Reshaping a minibinder for a TusA family sulfurtransferase

The surface this binder covers is mostly helical, a patch of nonpolar side chains bordered by lysines, an arginine and an aspartate. It belongs to a TusA family sulfurtransferase from Thiomicrospira, and the sequence used may be just one domain of the protein. Nothing here is measured in a lab: the structures and the effect of each mutation are computer predictions.

The target: MFEVDLRGLVCPMPLIRLKKVLVEQRDVAEFKLLLSDRGALKDVPAFCHQAGLDAEVSKDEETLIIWVKRRQNTIEQDKI

The starting design, a 77-residue minibinder: SMSPRELRIRMINVATDVAFGKEGEKPRLAEAKKRFARILSFGQLRLFKDFIRRYMPEYAEELLRIVDAVEAEKANN

This is the structural model for those sequences.
């Protein structure tokens, strides 16, 4: 599990940062994103869907959290 | 029609794939040009340049060189 603090960042910076972390941490299967921008609630799940990643939105007290998980054997472009 | 969110995500993906690499490998110039040209329309390239300058200034020299090449090729076709 890898924690990514994205609080204080506004669109599009949370996604740009997430993308860089995903490339840099190729061996990590799960990421905990800490967010403050509500726009990320739509952008991050939408990105994950296109990228073949699982996204789960939650809260911990006042902090917005999205769990991002790599799928096993994911081939993002090909399913129909 | 493409929504603003869809365009934003598309610009993020194509810019970061080139700047950060995909699967640990940056594409060669020719492949990067093909991705920009296929994913973004000619009209969207201006918006893309503004996006790069504003949000990815560290990579602007690299990325804008590619965008300019794509614009030149589209203008000559």

The binder lays its first helix across the patch, with its third helix alongside. Every mutation is in the binder, and each mutant is compared with the reference, the best design so far.

1. The first mutant combines T16→Q and Y59→D. The binder's T16, in helix 1, rests against the target's K19 and hydrogen-bonds to it, while Y59, in helix 4, only grazes the target's K20. The mutant scores far below the starting design. No reliable bound arrangement emerges, so there are no new contacts to read. A longer side chain at 16 may crowd the interface, or losing the tyrosine may unsettle the binder's own helices.

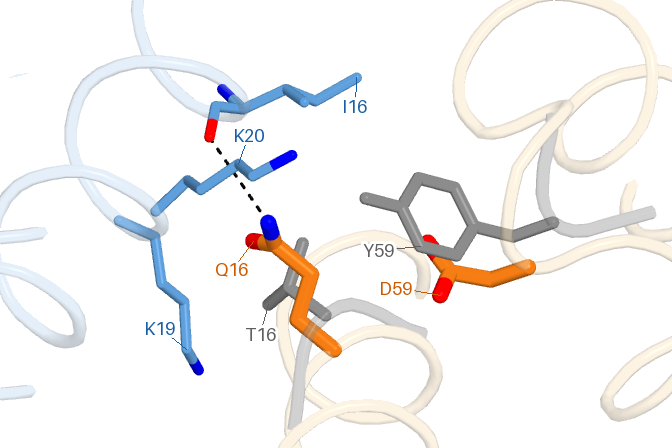
T16→Q and Y59→D near the target's I16, K19 and K20, with old side chains in gray, new ones in orange and target residues in blue. Only one of the repeated predictions is pictured each time, with dashes for its possible hydrogen bonds; the text follows the consensus of the predictions, so the two can differ.

2. Next come I12→Y and T16→W, a turn apart on helix 1. I12 nestles against the target's P12, L15 and I16, and T16 meets its K19. Computed binding goes down sharply, and the model cannot place the binder with confidence. Two large rings probably need more room than this face of the helix has, though neither can be blamed individually.

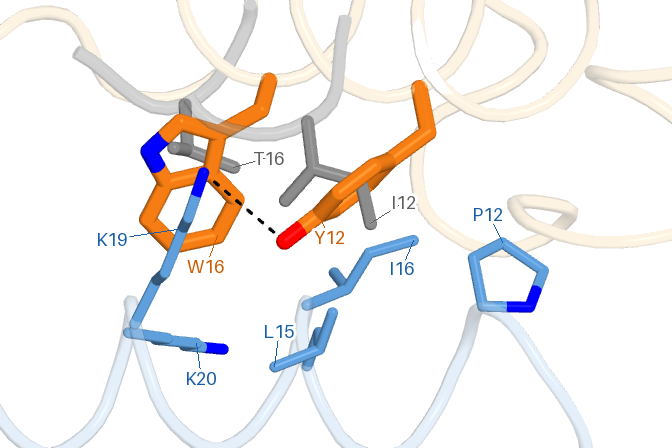
I12→Y and T16→W beside the target's P12, L15, I16, K19 and K20.

3. L29→Y changes a helix 2 residue that has no consistent contact with the target. The mutation is predicted to be harmless, with no real gain, and the starting design remains the reference. The tyrosine stays clear of the target too. Elsewhere, the binder's R5 slips off the target's K42 and its E23 loses a backbone hydrogen bond to the target's R26, which suggests that those contacts count for little.

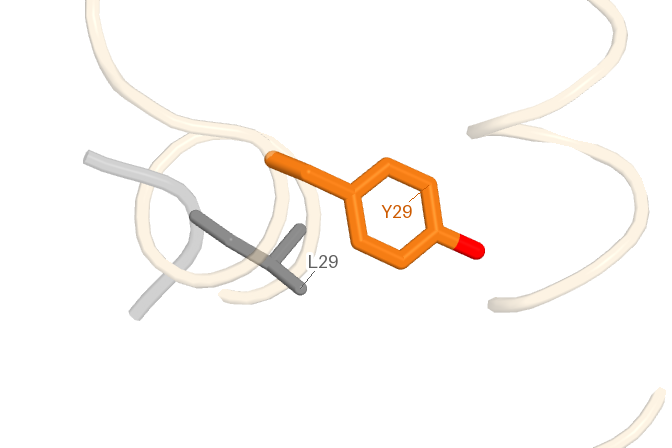
L29→Y, with no target residue close enough to draw.

4. I12→T arrives with G21→A. The isoleucine touches the target's P12, L15 and I16, and the glycine, in the loop after helix 1, brushes its V23. Predicted affinity is higher, so both mutations are carried forward into a new reference. T12 keeps the target's L15 and I16 but lets go of P12, and A21 makes no lasting contact. The binder's T16 trades its hydrogen bond for contact with the target's I16, and contacts from R8 to the target's C11 and from E23 to its R26 also disappear. The smaller threonine may let the helix settle differently, or alanine may stiffen the loop; the credit cannot be divided.

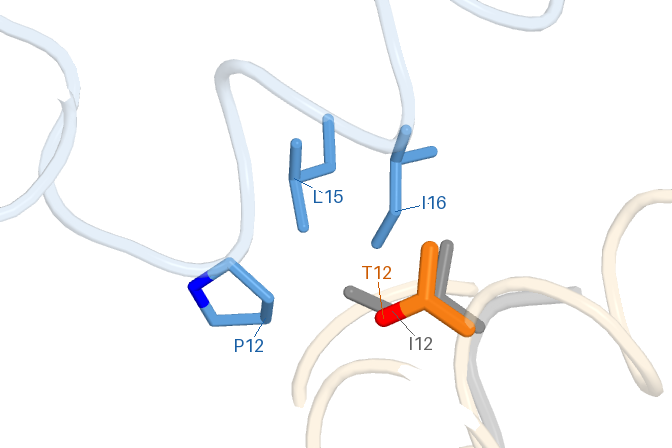
I12→T next to the target's P12, L15 and I16.

5. This mutant pairs E25→D, in helix 2, with E58→F, in helix 4. E25 just reaches the target's R26, and E58 has no regular partner on the target. Computed binding is essentially unchanged, and neither mutation is kept. D25 forms a salt bridge with R26, while F58 stays out of the interface. An exposed charge pair competes with water, which may explain why it adds so little.

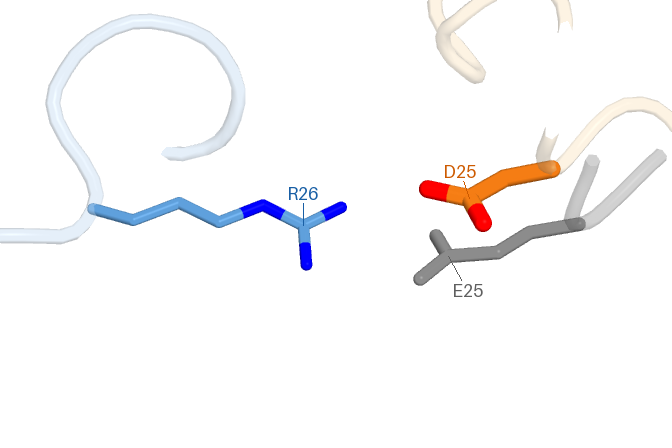
E25→D and the target's R26.

6. R5→Y and Y55→L act on different helices. R5, near the start of helix 1, lies against the target's K42 and forms a salt bridge with its D43; Y55, in helix 3, covers the target's P12 and M13. The mutant is expected to be a much weaker binder. Y5 still touches K42 and now hydrogen-bonds to D43, and L55 retains both of the tyrosine's partners. The binder's T16 regains its hydrogen bond, but its N13 comes away from the target's F47. So much survives that the contacts alone do not explain the size of the drop.

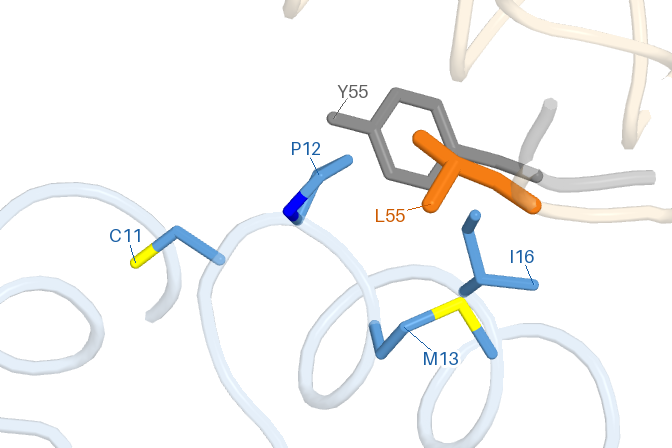
Y55→L by the target's C11, P12, M13 and I16.

7. R5→H and F20→D sit at opposite ends of helix 1. The arginine meets the target's K42 and D43, and the phenylalanine lies across its I16, K19 and K20. The pair is predicted to be very harmful, and no dependable complex is modelled. Aspartate might look like a good partner for two lysines, but their long carbon stems also offer a greasy surface for a ring. Losing that contact is a plausible cause, although the histidine could contribute.

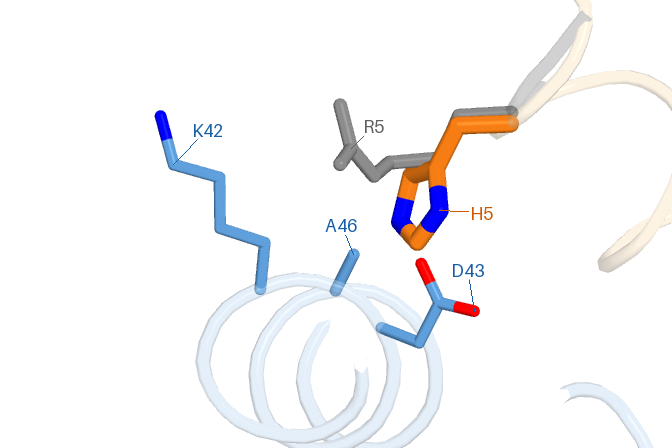
R5→H near the target's K42, D43 and A46, with the mutant laid onto the earlier design's pose.

8. F20→Q, on its own, replaces the ring that spans the target's I16, K19 and K20. The mutant scores far below the reference. Glutamine hydrogen-bonds to the target's backbone at I16 and K20 and leans on K20, but no longer lies snugly against I16 or K19. The new polar contacts apparently cannot repay the loss of a broad nonpolar face.

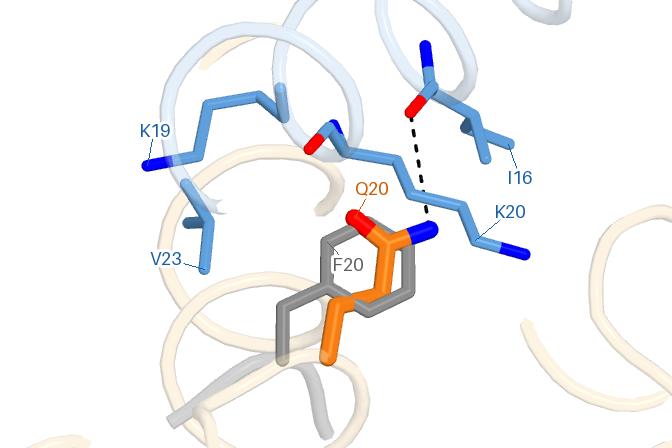
F20→Q among the target's I16, K19, K20 and V23.

9. T12→Q and F51→W both enlarge a side chain. T12 sits against the target's L15 and I16, and F51, in helix 3, touches its P12. Predicted affinity is much lower. W51 reaches the target's I16 as well as P12, but Q12 loses L15. The binder's R8 parts from the target's P12 and D43, and its N13 from F47, though its T16 recovers the hydrogen bond to K19. The added bulk may lever helix 1 out of position, and either mutation could be responsible.

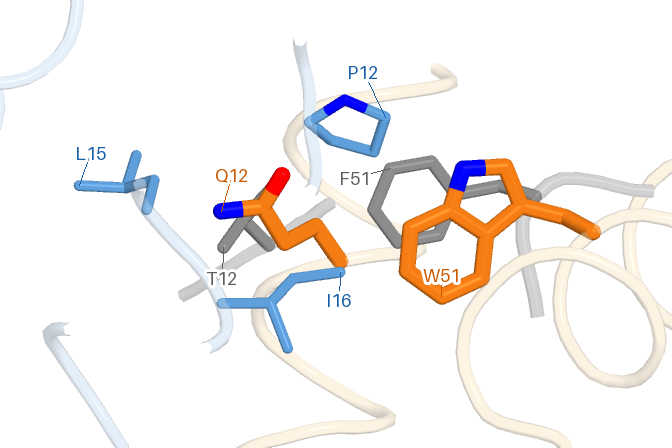
T12→Q and F51→W around the target's P12, L15 and I16.

10. Y55→L now appears alone, removing the ring that covers the target's P12 and M13. Computed binding goes down, though less steeply than in mutant 6. The leucine holds on to P12 but misses M13, so the tyrosine's reach and flat face seem to matter. Since both mutants share a reference, R5→Y probably added to the earlier loss.

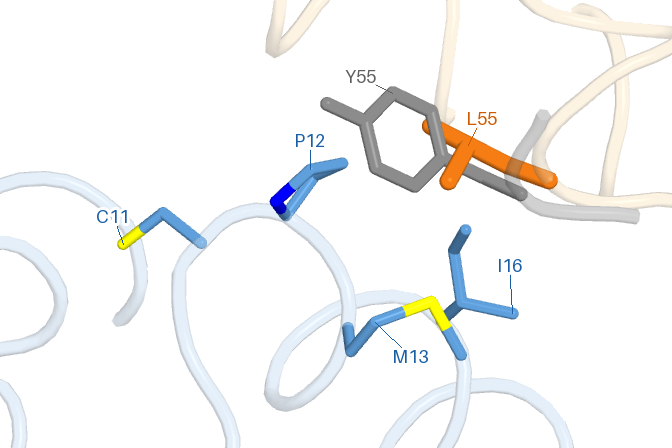
Y55→L with the target's C11, P12, M13 and I16.

11. N13→L swaps a polar helix 1 residue, which touches the target's F47, for a nonpolar one of similar size. The mutant is expected to be a stronger binder and becomes the reference. L13 keeps F47 and adds the target's Q50 and A51. Leucine probably suits this largely nonpolar spot because it has no amide to strip of water, and it also favors a helix more than asparagine does.

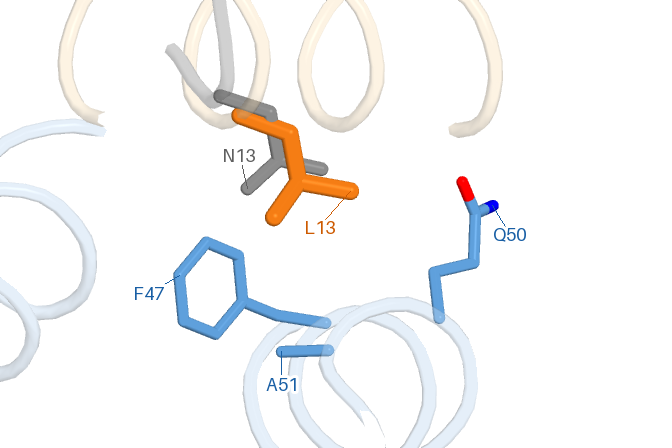
N13→L facing the target's F47, Q50 and A51.

12. F20→N puts a short amide where the ring meets the target's I16, K19 and K20. Predicted affinity is far lower, and the binder finds no convincing position on the target. As with glutamine, the likely trouble is a polar group standing in for a wide nonpolar contact.

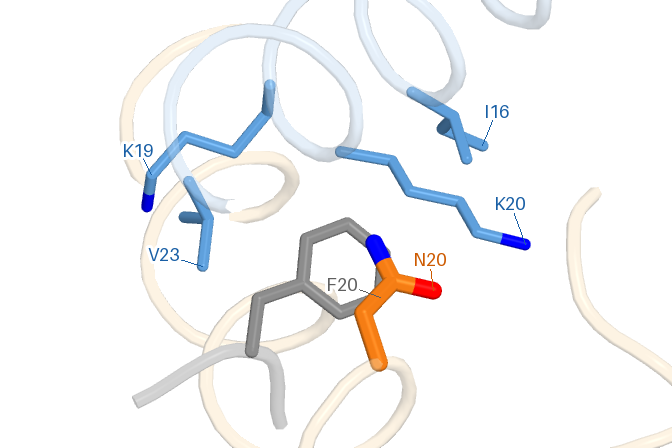
F20→N near the target's I16, K19, K20 and V23.

13. D68→E lengthens an acidic side chain in helix 4 that makes no sustained contact with the target. The mutant scores about level with the reference and is not carried forward. Glutamate preserves the charge and also stays off the target, so the interface has little reason to respond.

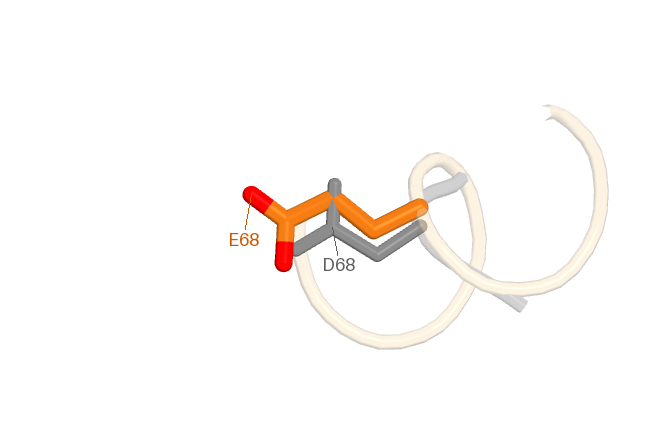
D68→E, with no target residue within drawing range.

14. K33→M removes a charge from helix 2, at another position without a stable target contact. The mutation is predicted to be helpful and joins the reference. M33 does not engage the target either. Elsewhere, the binder's I9 gains contact with the target's D43 and its F20 with V23, while its R8 leaves the target's P12 and its T12 leaves I16. Methionine may alter how the binder's helices fit together, but the contacts offer no direct explanation.

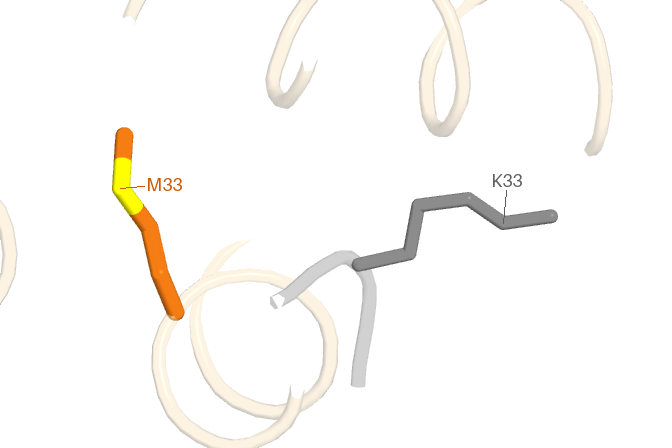
K33→M with the old binder laid onto the new pose and no target residue near enough to show.

15. R5→E reverses a charge that pairs with the target's D43 but also sits close to its like-charged K42. Computed binding hardly moves, so the reference keeps its arginine. E5 gives up the salt bridge and only skims K42. The lost attraction and the relieved repulsion may roughly cancel, and the binder's R8 is still available to pair with D43.

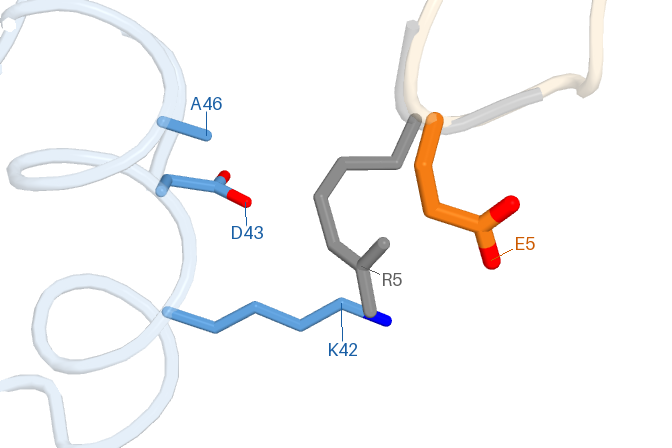
R5→E beside the target's K42, D43 and A46.

16. F20→H and Y55→N alter two aromatic residues. F20 now spans the target's I16, K19, K20 and V23, and Y55 covers its P12 and M13. The mutant scores far below the reference. H20 retains only K20 and V23, and N55 only P12. Each smaller, more polar replacement seems to leave nonpolar surface uncovered, in line with the single mutations at these positions, but their shares of the loss are unknown.

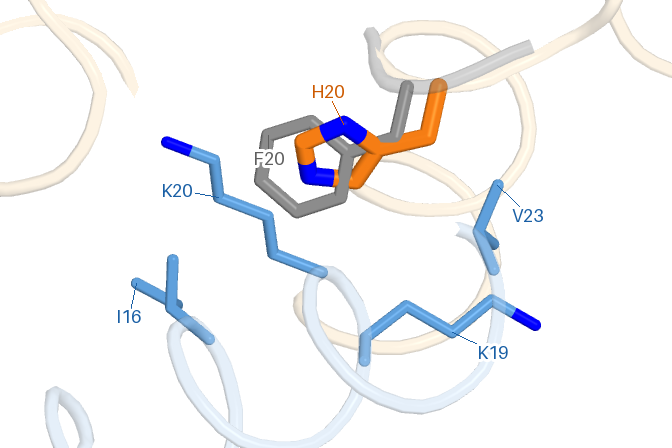
F20→H near the target's I16, K19, K20 and V23.

The best design overall is mutant 14, which carries I12→T, N13→L, G21→A and K33→M. Its predicted affinity is much higher than the starting design's, and its interface is modelled with confidence.

The final design: SMSPRELRIRMTLVATDVAFAKEGEKPRLAEAMKRFARILSFGQLRLFKDFIRRYMPEYAEELLRIVDAVEAEKANN

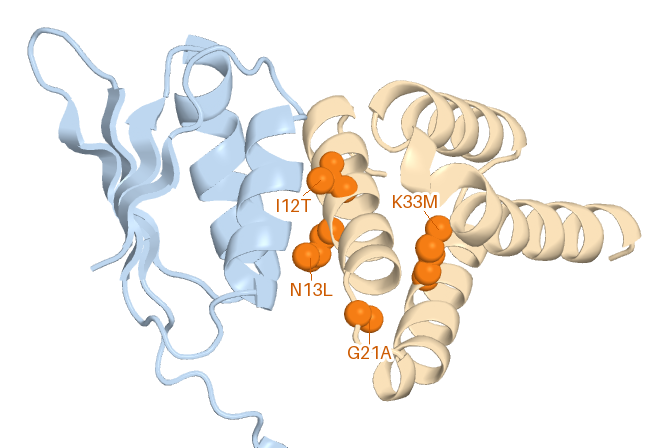
The final complex, with the target in pale blue, the binder in pale orange and the side chains that differ from the start as orange spheres.

For this target, the predictions favor a largely nonpolar helix face. The clearest preference is for phenylalanine at binder position 20, lying over the target's I16, K19, K20 and V23. Leucine is favored over asparagine at 13, where it joins the binder's I9 against the target's F47 and Q50. From helix 3, tyrosine at 55 covers the target's P12 and M13, with the binder's F51 sharing P12. Compact threonines fit at 12, against the target's L15 and F47, and at 16, against its I16 and K19. Methionine at 33 appears to help indirectly.

Around that center, the binder's R5 and R8 pair with the target's D43, and its D17 with K19, although the R5 bridge seems dispensable and an extra one to the target's R26 brings no evident gain. The predictions argue against polar replacements at 20 and a smaller side chain at 55. They also suggest avoiding more bulk at 12, 16 and 51, with less certainty because those mutations only ever came in pairs.